A binder for the Lsm14-like N-terminal domain-containing protein from Rotaria faced a problem of mixed chemistry. The site combined aromatic and aliphatic side chains, which favor burial away from water, with polar groups that need hydrogen-bond partners once covered. A nanobody had to accommodate both across a short helix, several strands and their adjoining loops.

Target sequence: MSFENFVNWTVSIDCGSTIGNYQGQIKSVDGINQRLTLKNAFHNGILIDQDGSNNVTIKAKDIIDLNLLSQPGSLFQLPKTIHKKIIS

Starting nanobody sequence: QVQLQESGGGLVQAGGSLRLSCAASGTTISMLSVGWYRQAPGKEREFVAAINHRRRTLYADSVKGRFTISRDNAKNTVYLQMNSLKPEDTAVYYCAVGLSLTRRSAEYGYWGQGTQVTVSS

This is the structural model for those sequences.
């Protein structure tokens, strides 16, 4: 699949002040539906748990900025403050 | 398969203009960032310009004010308008796609085959 080059990259995604920030590893990129799915994902520093899943699907239109943090197999440094923040 | 095809290169006199196109197939580019790079003989590939899905842009200092990157999502194509061309702009120009707005070539996942631009004095 043409998007597999980005799978497992660790990313930080800024979605603005209302939605906030996501961090996680890319699970899939859906160019047809303009969506990106993260696994092992955090939203505003809180691990996502949706029916036992740590996945989130983000619409491209909600992404303001996306930063690639690390390649697959690199040590991912999880900022400690992400675990502590609750952002409404 | 994601494929990128550059076009619009050629021979032009100094001071002239060219418009390069980067047409994508196998994906829609509407959520992607597109970068342009160039490589002259005997030199390392260098960053030229990039545009993200929100049309924010980055330019190399050497081309700022002369080159303009733009995108047409309906045609699945990105353009590089090159004005006031100099002999130093002579190179093979490559487009590349990725997920982020960046100058770093390692962050682009798919690359085109390149189009030659030659600027004569």
């Amino acid at each position: 699949m043409s998007f597999e080059n980005f799978v497992n990259w660790t990313v930080s995604i800024d979605c603005g002040s209302t939605i906030g920030n996501y961090q996680g590893q890319i699970k899939s990129v859906d160019g047809i539906n303009q969506r990106l799915t993260l696994k092992n994902a955090f939203h505003n520093g809180i691990l996502i748990d949706q029916d036992g899943s740590n996945n989130v699907t983000i619409k491209a239109k909600d992404i303001i900025d996306l930063n690639l943090l690390s390649q697959p197999g690199s040590l991912f440094q999880l900022p400690k403050t992400i675990h502590k923040k609750i952002i409404s | 398969q994601v494929q990128l095809q550059e076009s619009g290169g050629g021979l032009v006199q100094a001071g002239g203009s060219l418009r390069l196109s980067c047409a994508a197939s196998g994906t829609t580019i509407s959520m992607l960032s597109v970068g342009w790079y160039r490589q002259a003989p005997g030199k390392e590939r260098e960053f030229v310009a990039a545009i993200n899905h929100r049309r924010r842009t980055l330019y190399a200092d050497s081309v700022k004010g002369r080159f303009t990157i733009s995108r047409d999502n309906a045609k699945n194509t990105v353009y590089l308008q090159m004005n006031s061309l100099k002999p130093e702009d002579t190179a093979v120009y490559y487009c590349a796609v990725g997920l982020s707005l960046t100058r770093r070539s390692a962050e682009y996942g798919y690359w085109g085959q390149g189009t030659q631009v030659t600027v004569s004095s």

Every structure and every statement about binding here came from computational prediction, not measurement. Residues were numbered sequentially along each chain, without an antibody numbering scheme. Each trial made substitutions in the nanobody and was compared with the parent sequence, the best design up to that point.

## Trial 1: Positions 27 and 98

Thr27 to Ser in CDR1 was combined with Gly98 to Asn in CDR3. The threonine had rested against the target's Phe3, while the glycine only grazed target Phe6. Predicted affinity was far lower, and the parent sequence was kept. No reliable complex emerged, so losing a methyl group could not be distinguished from crowding by the new asparagine.

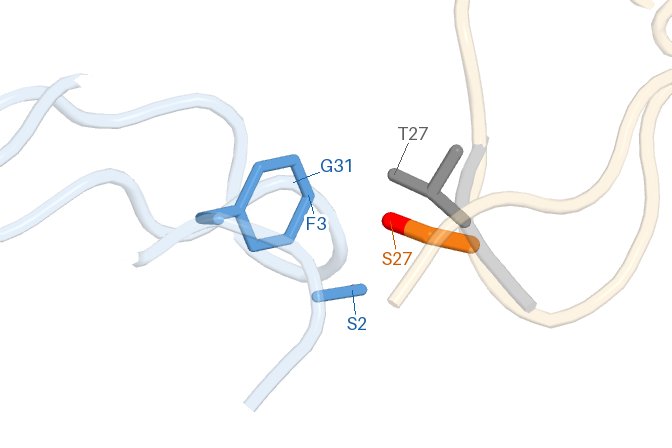
Thr27 to Ser, overlaid on the parent's pose near target Ser2, Phe3 and Gly31, with the old side chain gray, the new one orange and target residues blue. Throughout, dashed lines are the polar contacts of just the one model drawn; some don't hold up in repeat predictions, and the text doesn't count them.

## Trial 2: Positions 54 and 99

Arg54 to Lys in CDR2 accompanied Leu99 to Gly in CDR3. The arginine had lain against target Ile64, and the leucine against target Phe6, Val29 and Leu66. The variant was expected to be a much weaker binder and was discarded. Its placement was uncertain. Removing the leucine side chain plausibly left a hydrophobic patch uncovered, although the lysine could also have contributed.

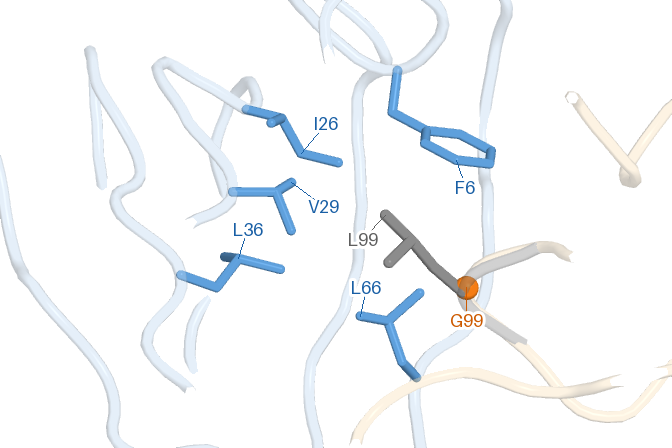
Leu99 to Gly, overlaid on the parent's pose among target Phe6, Ile26, Val29, Leu36 and Leu66.

## Trial 3: Position 31

Met31 to Phe replaced a flexible CDR1 side chain that touched the target's Val29, Gln34 and Ala60. Predicted affinity rose, and the variant became the parent sequence.

The ring kept those partners and added target Gly31 and Leu36, suggesting that a broad, rigid side chain filled this largely nonpolar region better. Elsewhere, binder Leu99 traded target Val29 for Trp9 and Ile26. Binder Tyr110 gained a hydrogen bond to the backbone of target Glu4, while binder His53 lost one to that of target Ala60.

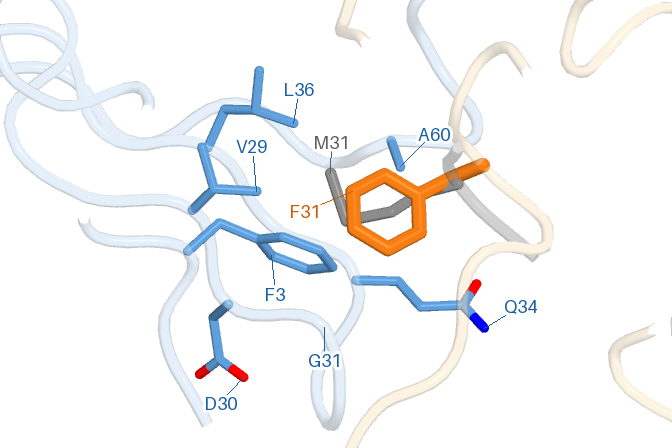
Met31 to Phe beside target Val29, Gly31, Gln34, Leu36 and Ala60.

## Trial 4: Positions 31 and 53

Phe31 to Val was paired with His53 to Leu in CDR2. The phenylalanine had spanned the region just described, and the histidine had both touched target Ile63 and hydrogen-bonded to its backbone. This design was expected to be a stronger binder, and both substitutions were carried forward.

Valine reached only target Gln34 and Ala60, and leucine kept the packing against Ile63 without the hydrogen bond. Binder Arg54 now bonded to that backbone, while binder Leu32 and Val97 met target Phe6. These adjustments may have outweighed the lost contacts, but neither substitution could be credited separately.

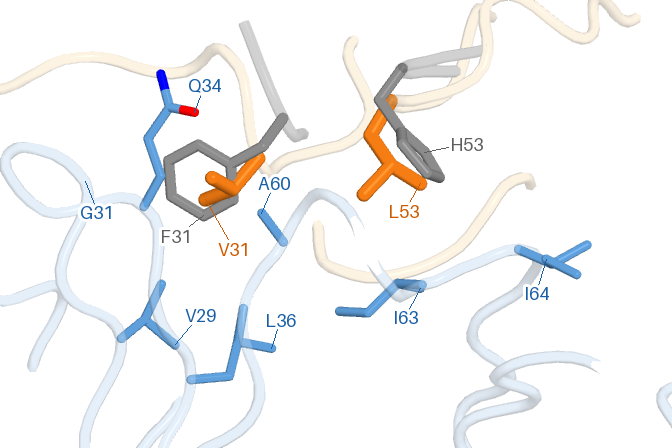
Phe31 to Val and His53 to Leu, with target Val29, Gln34, Leu36, Ala60 and Ile63.

## Trial 5: Positions 28 and 29

Thr28 to Asn and Ile29 to Phe altered adjacent CDR1 residues. The threonine had hydrogen-bonded to the backbone of target Gly31, and the isoleucine had only brushed target Phe3. The pair gave a higher predicted affinity and entered the parent sequence.

Asn28 lay against target Gly31 without the former bond, and Phe29 settled against target Phe3. Binder Thr27 gained a hydrogen bond to the backbone of target Met1, while binder Val31 lost contact with target Gln34. Aromatic packing was a plausible benefit, though it was not tested alone.

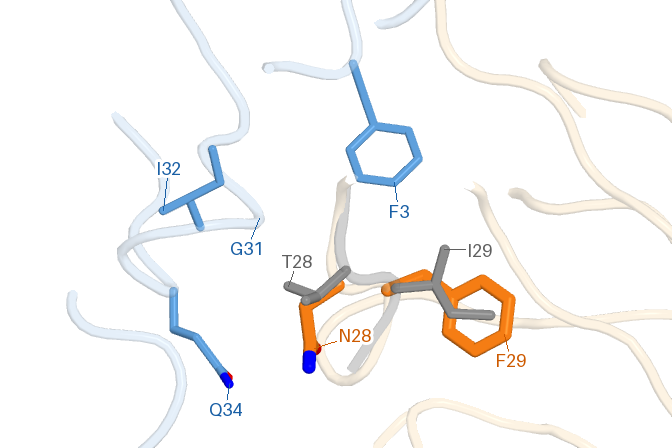
Thr28 to Asn and Ile29 to Phe near target Phe3, Gly31, Ile32 and Gln34.

## Trial 6: Positions 107 and 109

Glu107 to Gly and Gly109 to Leu both fell in CDR3. The glutamate had packed against target Leu68, and the glycine backbone had hydrogen-bonded to target Asn5. Predicted affinity dropped sharply, and neither was retained. The binding geometry was unresolved. Glycine permits backbone conformations that other residues resist, so moving it might have reshaped the loop.

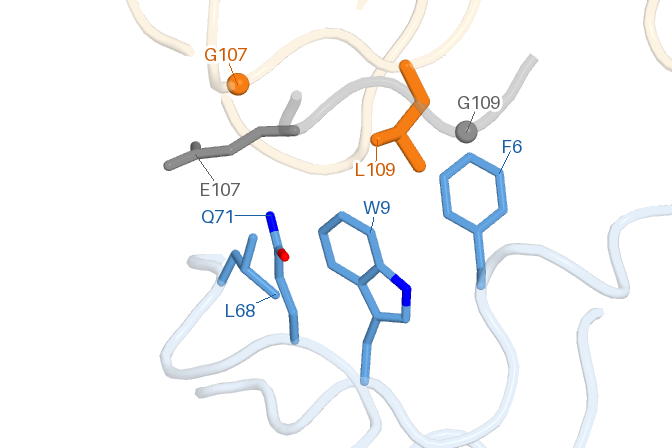
Glu107 to Gly and Gly109 to Leu, with target Phe6, Trp9, Leu68 and Gln71.

## Trial 7: Positions 27 and 109

Thr27 to Met was tested with Gly109 to Asn. The threonine had touched target Phe3 and bonded to the Met1 backbone, while the glycine had bonded to target Asn5. A far weaker binder was expected, so the parent sequence stood. No dependable pose was found. Methionine lacks threonine's hydroxyl, and position 109 may have had little room for a side chain, but the effects were inseparable.

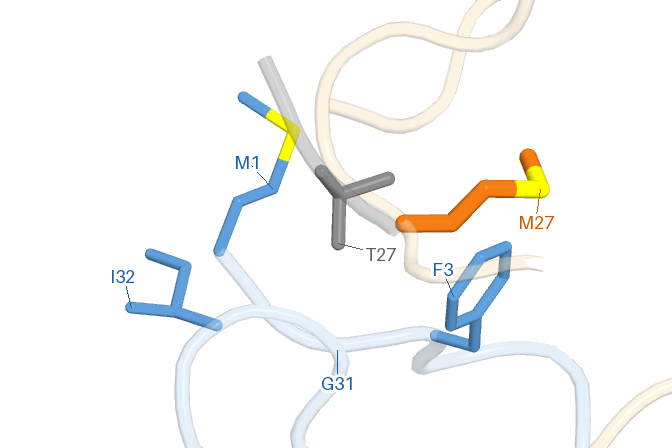
Thr27 to Met, overlaid on the parent's pose beside target Met1, Phe3, Gly31 and Ile32.

## Trial 8: Positions 53 and 54

Leu53 to Lys and Arg54 to Val replaced the residues lying against target Ile63 and Ile64, respectively. Predicted affinity was much lower, and the pair was dropped.

Lysine hydrogen-bonded to the backbones of target Ala60 and Ile63 but gave up the packing, while valine still touched Ile64. Binder Thr27, Val31 and Val97 lost their links to target Met1, Ala60 and Phe6, respectively. The new bonds may not have repaid these losses and the cost of drawing a charge out of water.

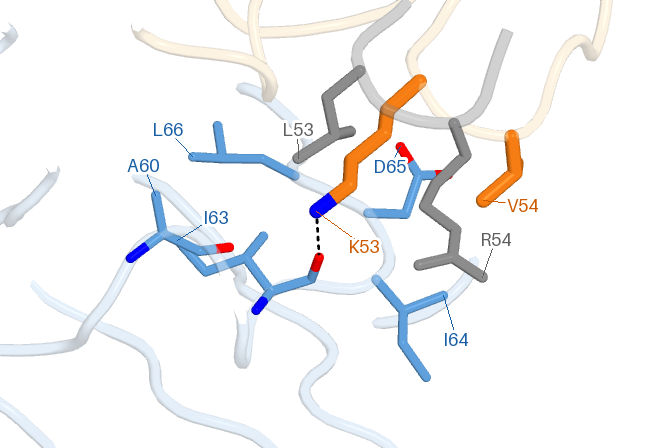
Leu53 to Lys and Arg54 to Val beside target Ala60, Ile63, Ile64 and Asp65.

## Trial 9: Positions 53 and 107

Leu53 to Phe and Glu107 to Asn changed the residues touching target Ile63 and Leu68, respectively. The result was expected to be a much weaker binder and was set aside. Both new side chains kept the same partners, and only binder Thr27's bond to target Met1 disappeared. The contacts did not explain so large a decline.

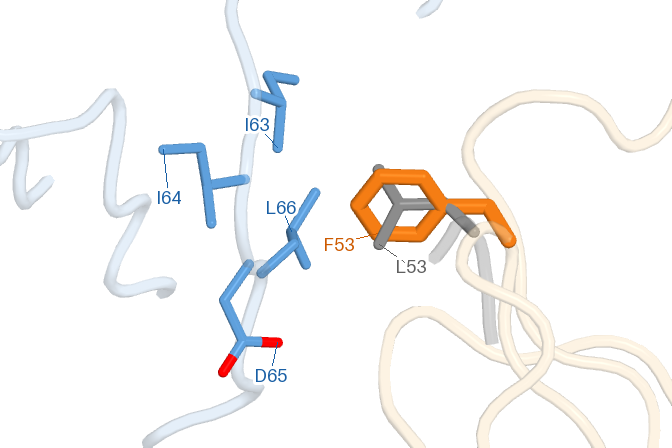
Leu53 to Phe near target Ile63, Ile64, Asp65 and Leu66.

## Trial 10: Position 110

Tyr110 to Arg replaced a CDR3 residue that packed against target Phe3, Asn5 and Phe6 and hydrogen-bonded to the backbones of Glu4 and Asn5. Predicted affinity fell steeply, leaving the parent sequence in place. The variant could not be positioned reliably. A flexible, charged side chain was probably a poor replacement for a ring among aromatic neighbors.

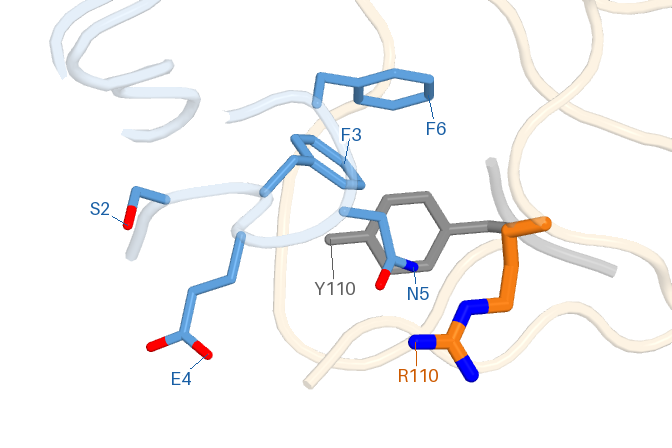
Tyr110 to Arg beside target Phe3, Glu4, Asn5 and Phe6.

## Trial 11: Position 107

Glu107 to Trp put a large aromatic group where glutamate had touched target Leu68. This variant was expected to be a far weaker binder and was not kept. No trustworthy arrangement emerged. Since glycine and asparagine had also appeared here in much poorer designs, glutamate's particular length or charge may have mattered more than the nonpolar character of its partner suggested.

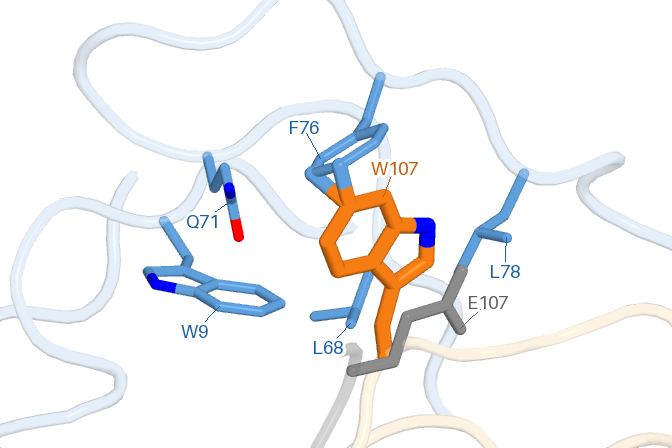
Glu107 to Trp with target Trp9, Leu68, Gln71, Phe76 and Leu78.

## Trial 12: Position 100

Ser100 to Ala removed the hydroxyl from a CDR3 residue resting against target Asn67. Predicted affinity was essentially unchanged, and serine stayed. Alanine touched target Leu66 as well as Asn67, while binder Thr27 lost its bond to target Met1. The serine hydroxyl apparently contributed little.

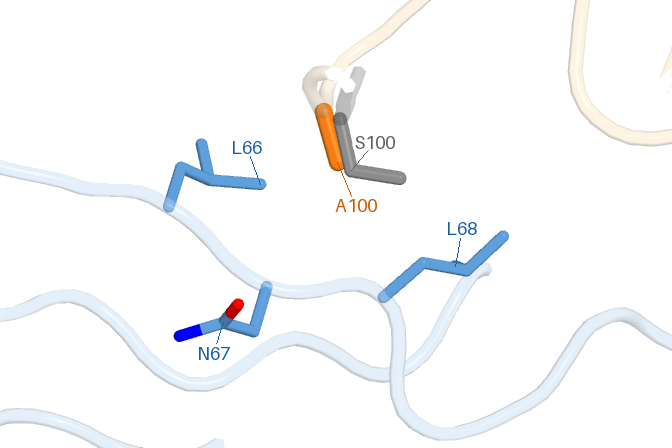
Ser100 to Ala beside target Leu66, Asn67 and Leu68.

## Trial 13: Position 110

Tyr110 to Val placed a small, branched side chain where the ring had engaged the target's Phe3 through Phe6. Predicted affinity was far below that of the parent sequence, which was retained. The complex was poorly defined. Together with the arginine result, this suggested that neither length nor hydrophobicity alone could replace tyrosine's flat ring and hydroxyl.

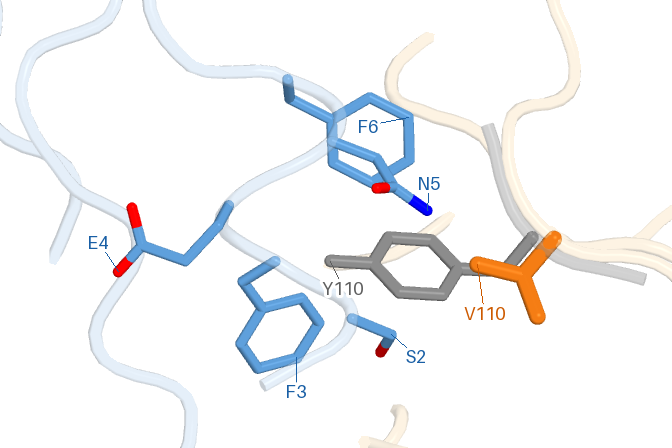
Tyr110 to Val near target Phe3, Glu4, Asn5 and Phe6.

## Trial 14: Positions 54 and 99

Arg54 to Asp was combined with Leu99 to Ile. Arginine had touched target Ile64, and leucine had nestled among target Phe6, Trp9 and Ile26. The expectation was a much weaker binder, and both were rejected. Without a credible pose, the cause remained open. Aspartate might have been repelled by the target's nearby Asp65, or isoleucine's earlier branching might have spoiled the fit.

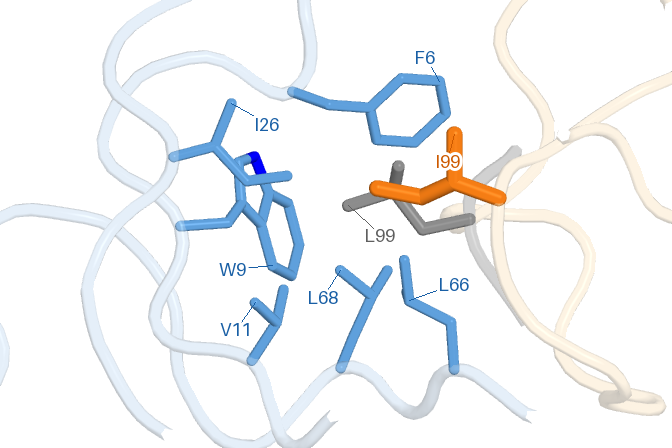
Leu99 to Ile among target Phe6, Trp9, Val11, Ile26, Leu66 and Leu68.

## Trial 15: Position 98

Gly98 to Ile added bulk at a position that had only skimmed target Phe6. Predicted affinity was greatly reduced, so glycine remained. No convincing binding mode was obtained. As with the asparagine in trial 1, a side chain here may have crowded the interface or strained CDR3.

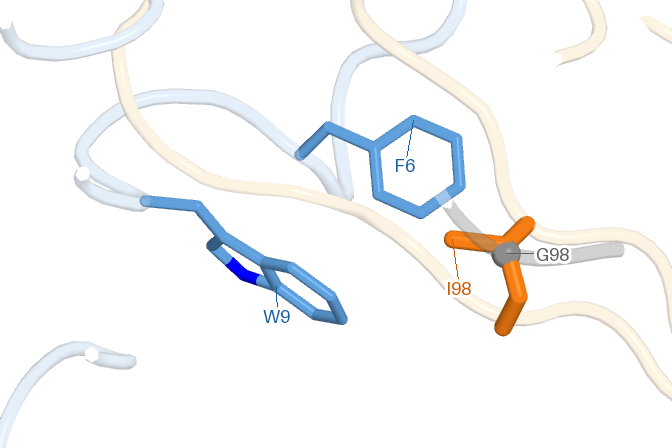
Gly98 to Ile, overlaid on the parent's pose beside target Phe6 and Trp9.

## Trial 16: Positions 99 and 110

Leu99 to Phe and Tyr110 to Phe altered residues that both touched target Phe6. Leucine had also met target Trp9 and Ile26, and tyrosine had bonded to the backbones of target Glu4 and Asn5. The design was expected to be a far weaker binder and went no further. Its orientation was undetermined. Excess bulk at 99, the missing hydroxyl at 110, or both could have been responsible.

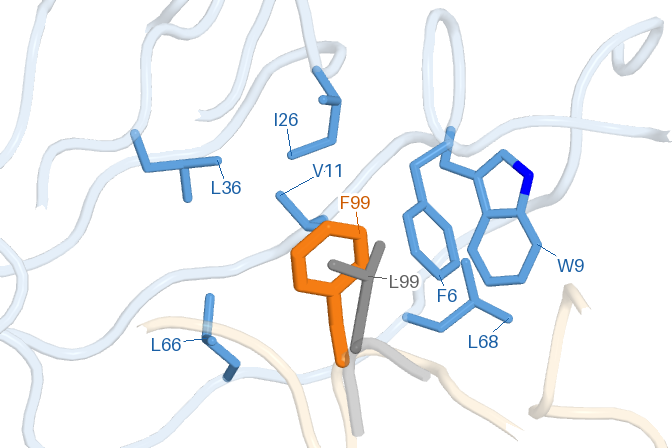
Leu99 to Phe among target Phe6, Trp9, Ile26, Leu36 and Leu66.

## Trial 17: Position 31

Val31 to Phe restored the ring at a position that by then touched only target Ala60. Predicted affinity was higher, and this became the parent sequence.

Phenylalanine again covered target Val29, Gly31, Gln34, Leu36 and Ala60. Binder Asn28 gained contact with target Gln34, whereas binder Ser30 lost its hydrogen bond to that residue and binder Leu32 left target Phe6. Fuller coverage probably outweighed these losses, which also suggested that valine had not been the source of the gain in trial 4.

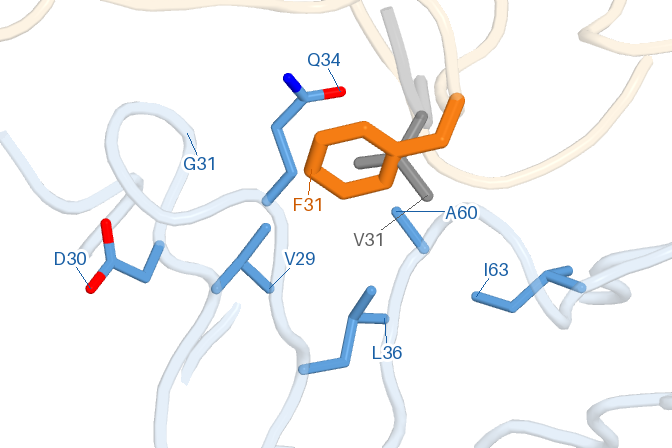
Val31 to Phe beside target Val29, Gly31, Gln34, Leu36, Ala60 and Ile63.

## The resulting design

The best design carried Thr28 to Asn, Ile29 to Phe, Met31 to Phe and His53 to Leu. It had a confidently modelled interface and was expected to be a much stronger binder than the starting nanobody.

Final sequence: QVQLQESGGGLVQAGGSLRLSCAASGTNFSFLSVGWYRQAPGKEREFVAAINLRRRTLYADSVKGRFTISRDNAKNTVYLQMNSLKPEDTAVYYCAVGLSLTRRSAEYGYWGQGTQVTVSS

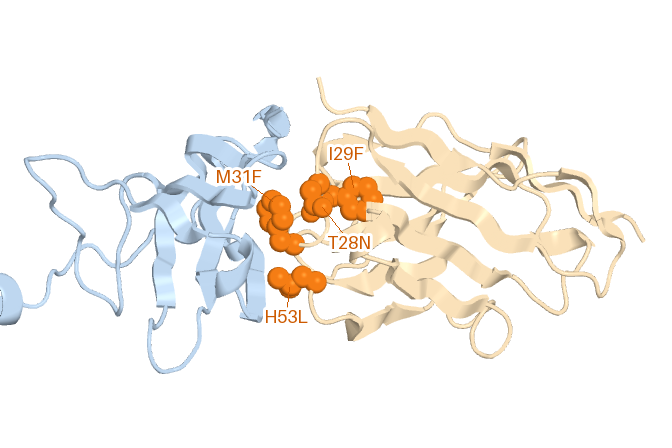
The whole final complex, with the target pale blue, the binder pale orange and side chains that differ from the start shown as orange spheres.

## What the predictions favored

The clearest preference was for phenylalanine at binder position 31, covering the target surface around Val29, Leu36 and Ala60. Tyrosine was favored at 110, where it combined aromatic packing with hydrogen bonds to the target's N-terminal backbone.

Paired substitutions gave less certain support for leucine at 99 among target Phe6, Trp9, Ile26 and Leu66, leucine at 53 against target Ile63, and arginine at 54 against target Ile64. The same caution applied to threonine at 27, beside target Met1 and Phe3, and to the Asn28 and Phe29 pair, whose ring was no longer among the final design's target contacts.

The predictions also favored keeping glutamate at 107, glycine at 98 and, more tentatively, glycine at 109, while position 100 accepted serine or alanine. They argued against bulk at 98, tryptophan at 107, arginine or valine at 110, and trading nonpolar packing for hydrogen bonds on the assumption that the bonds would compensate.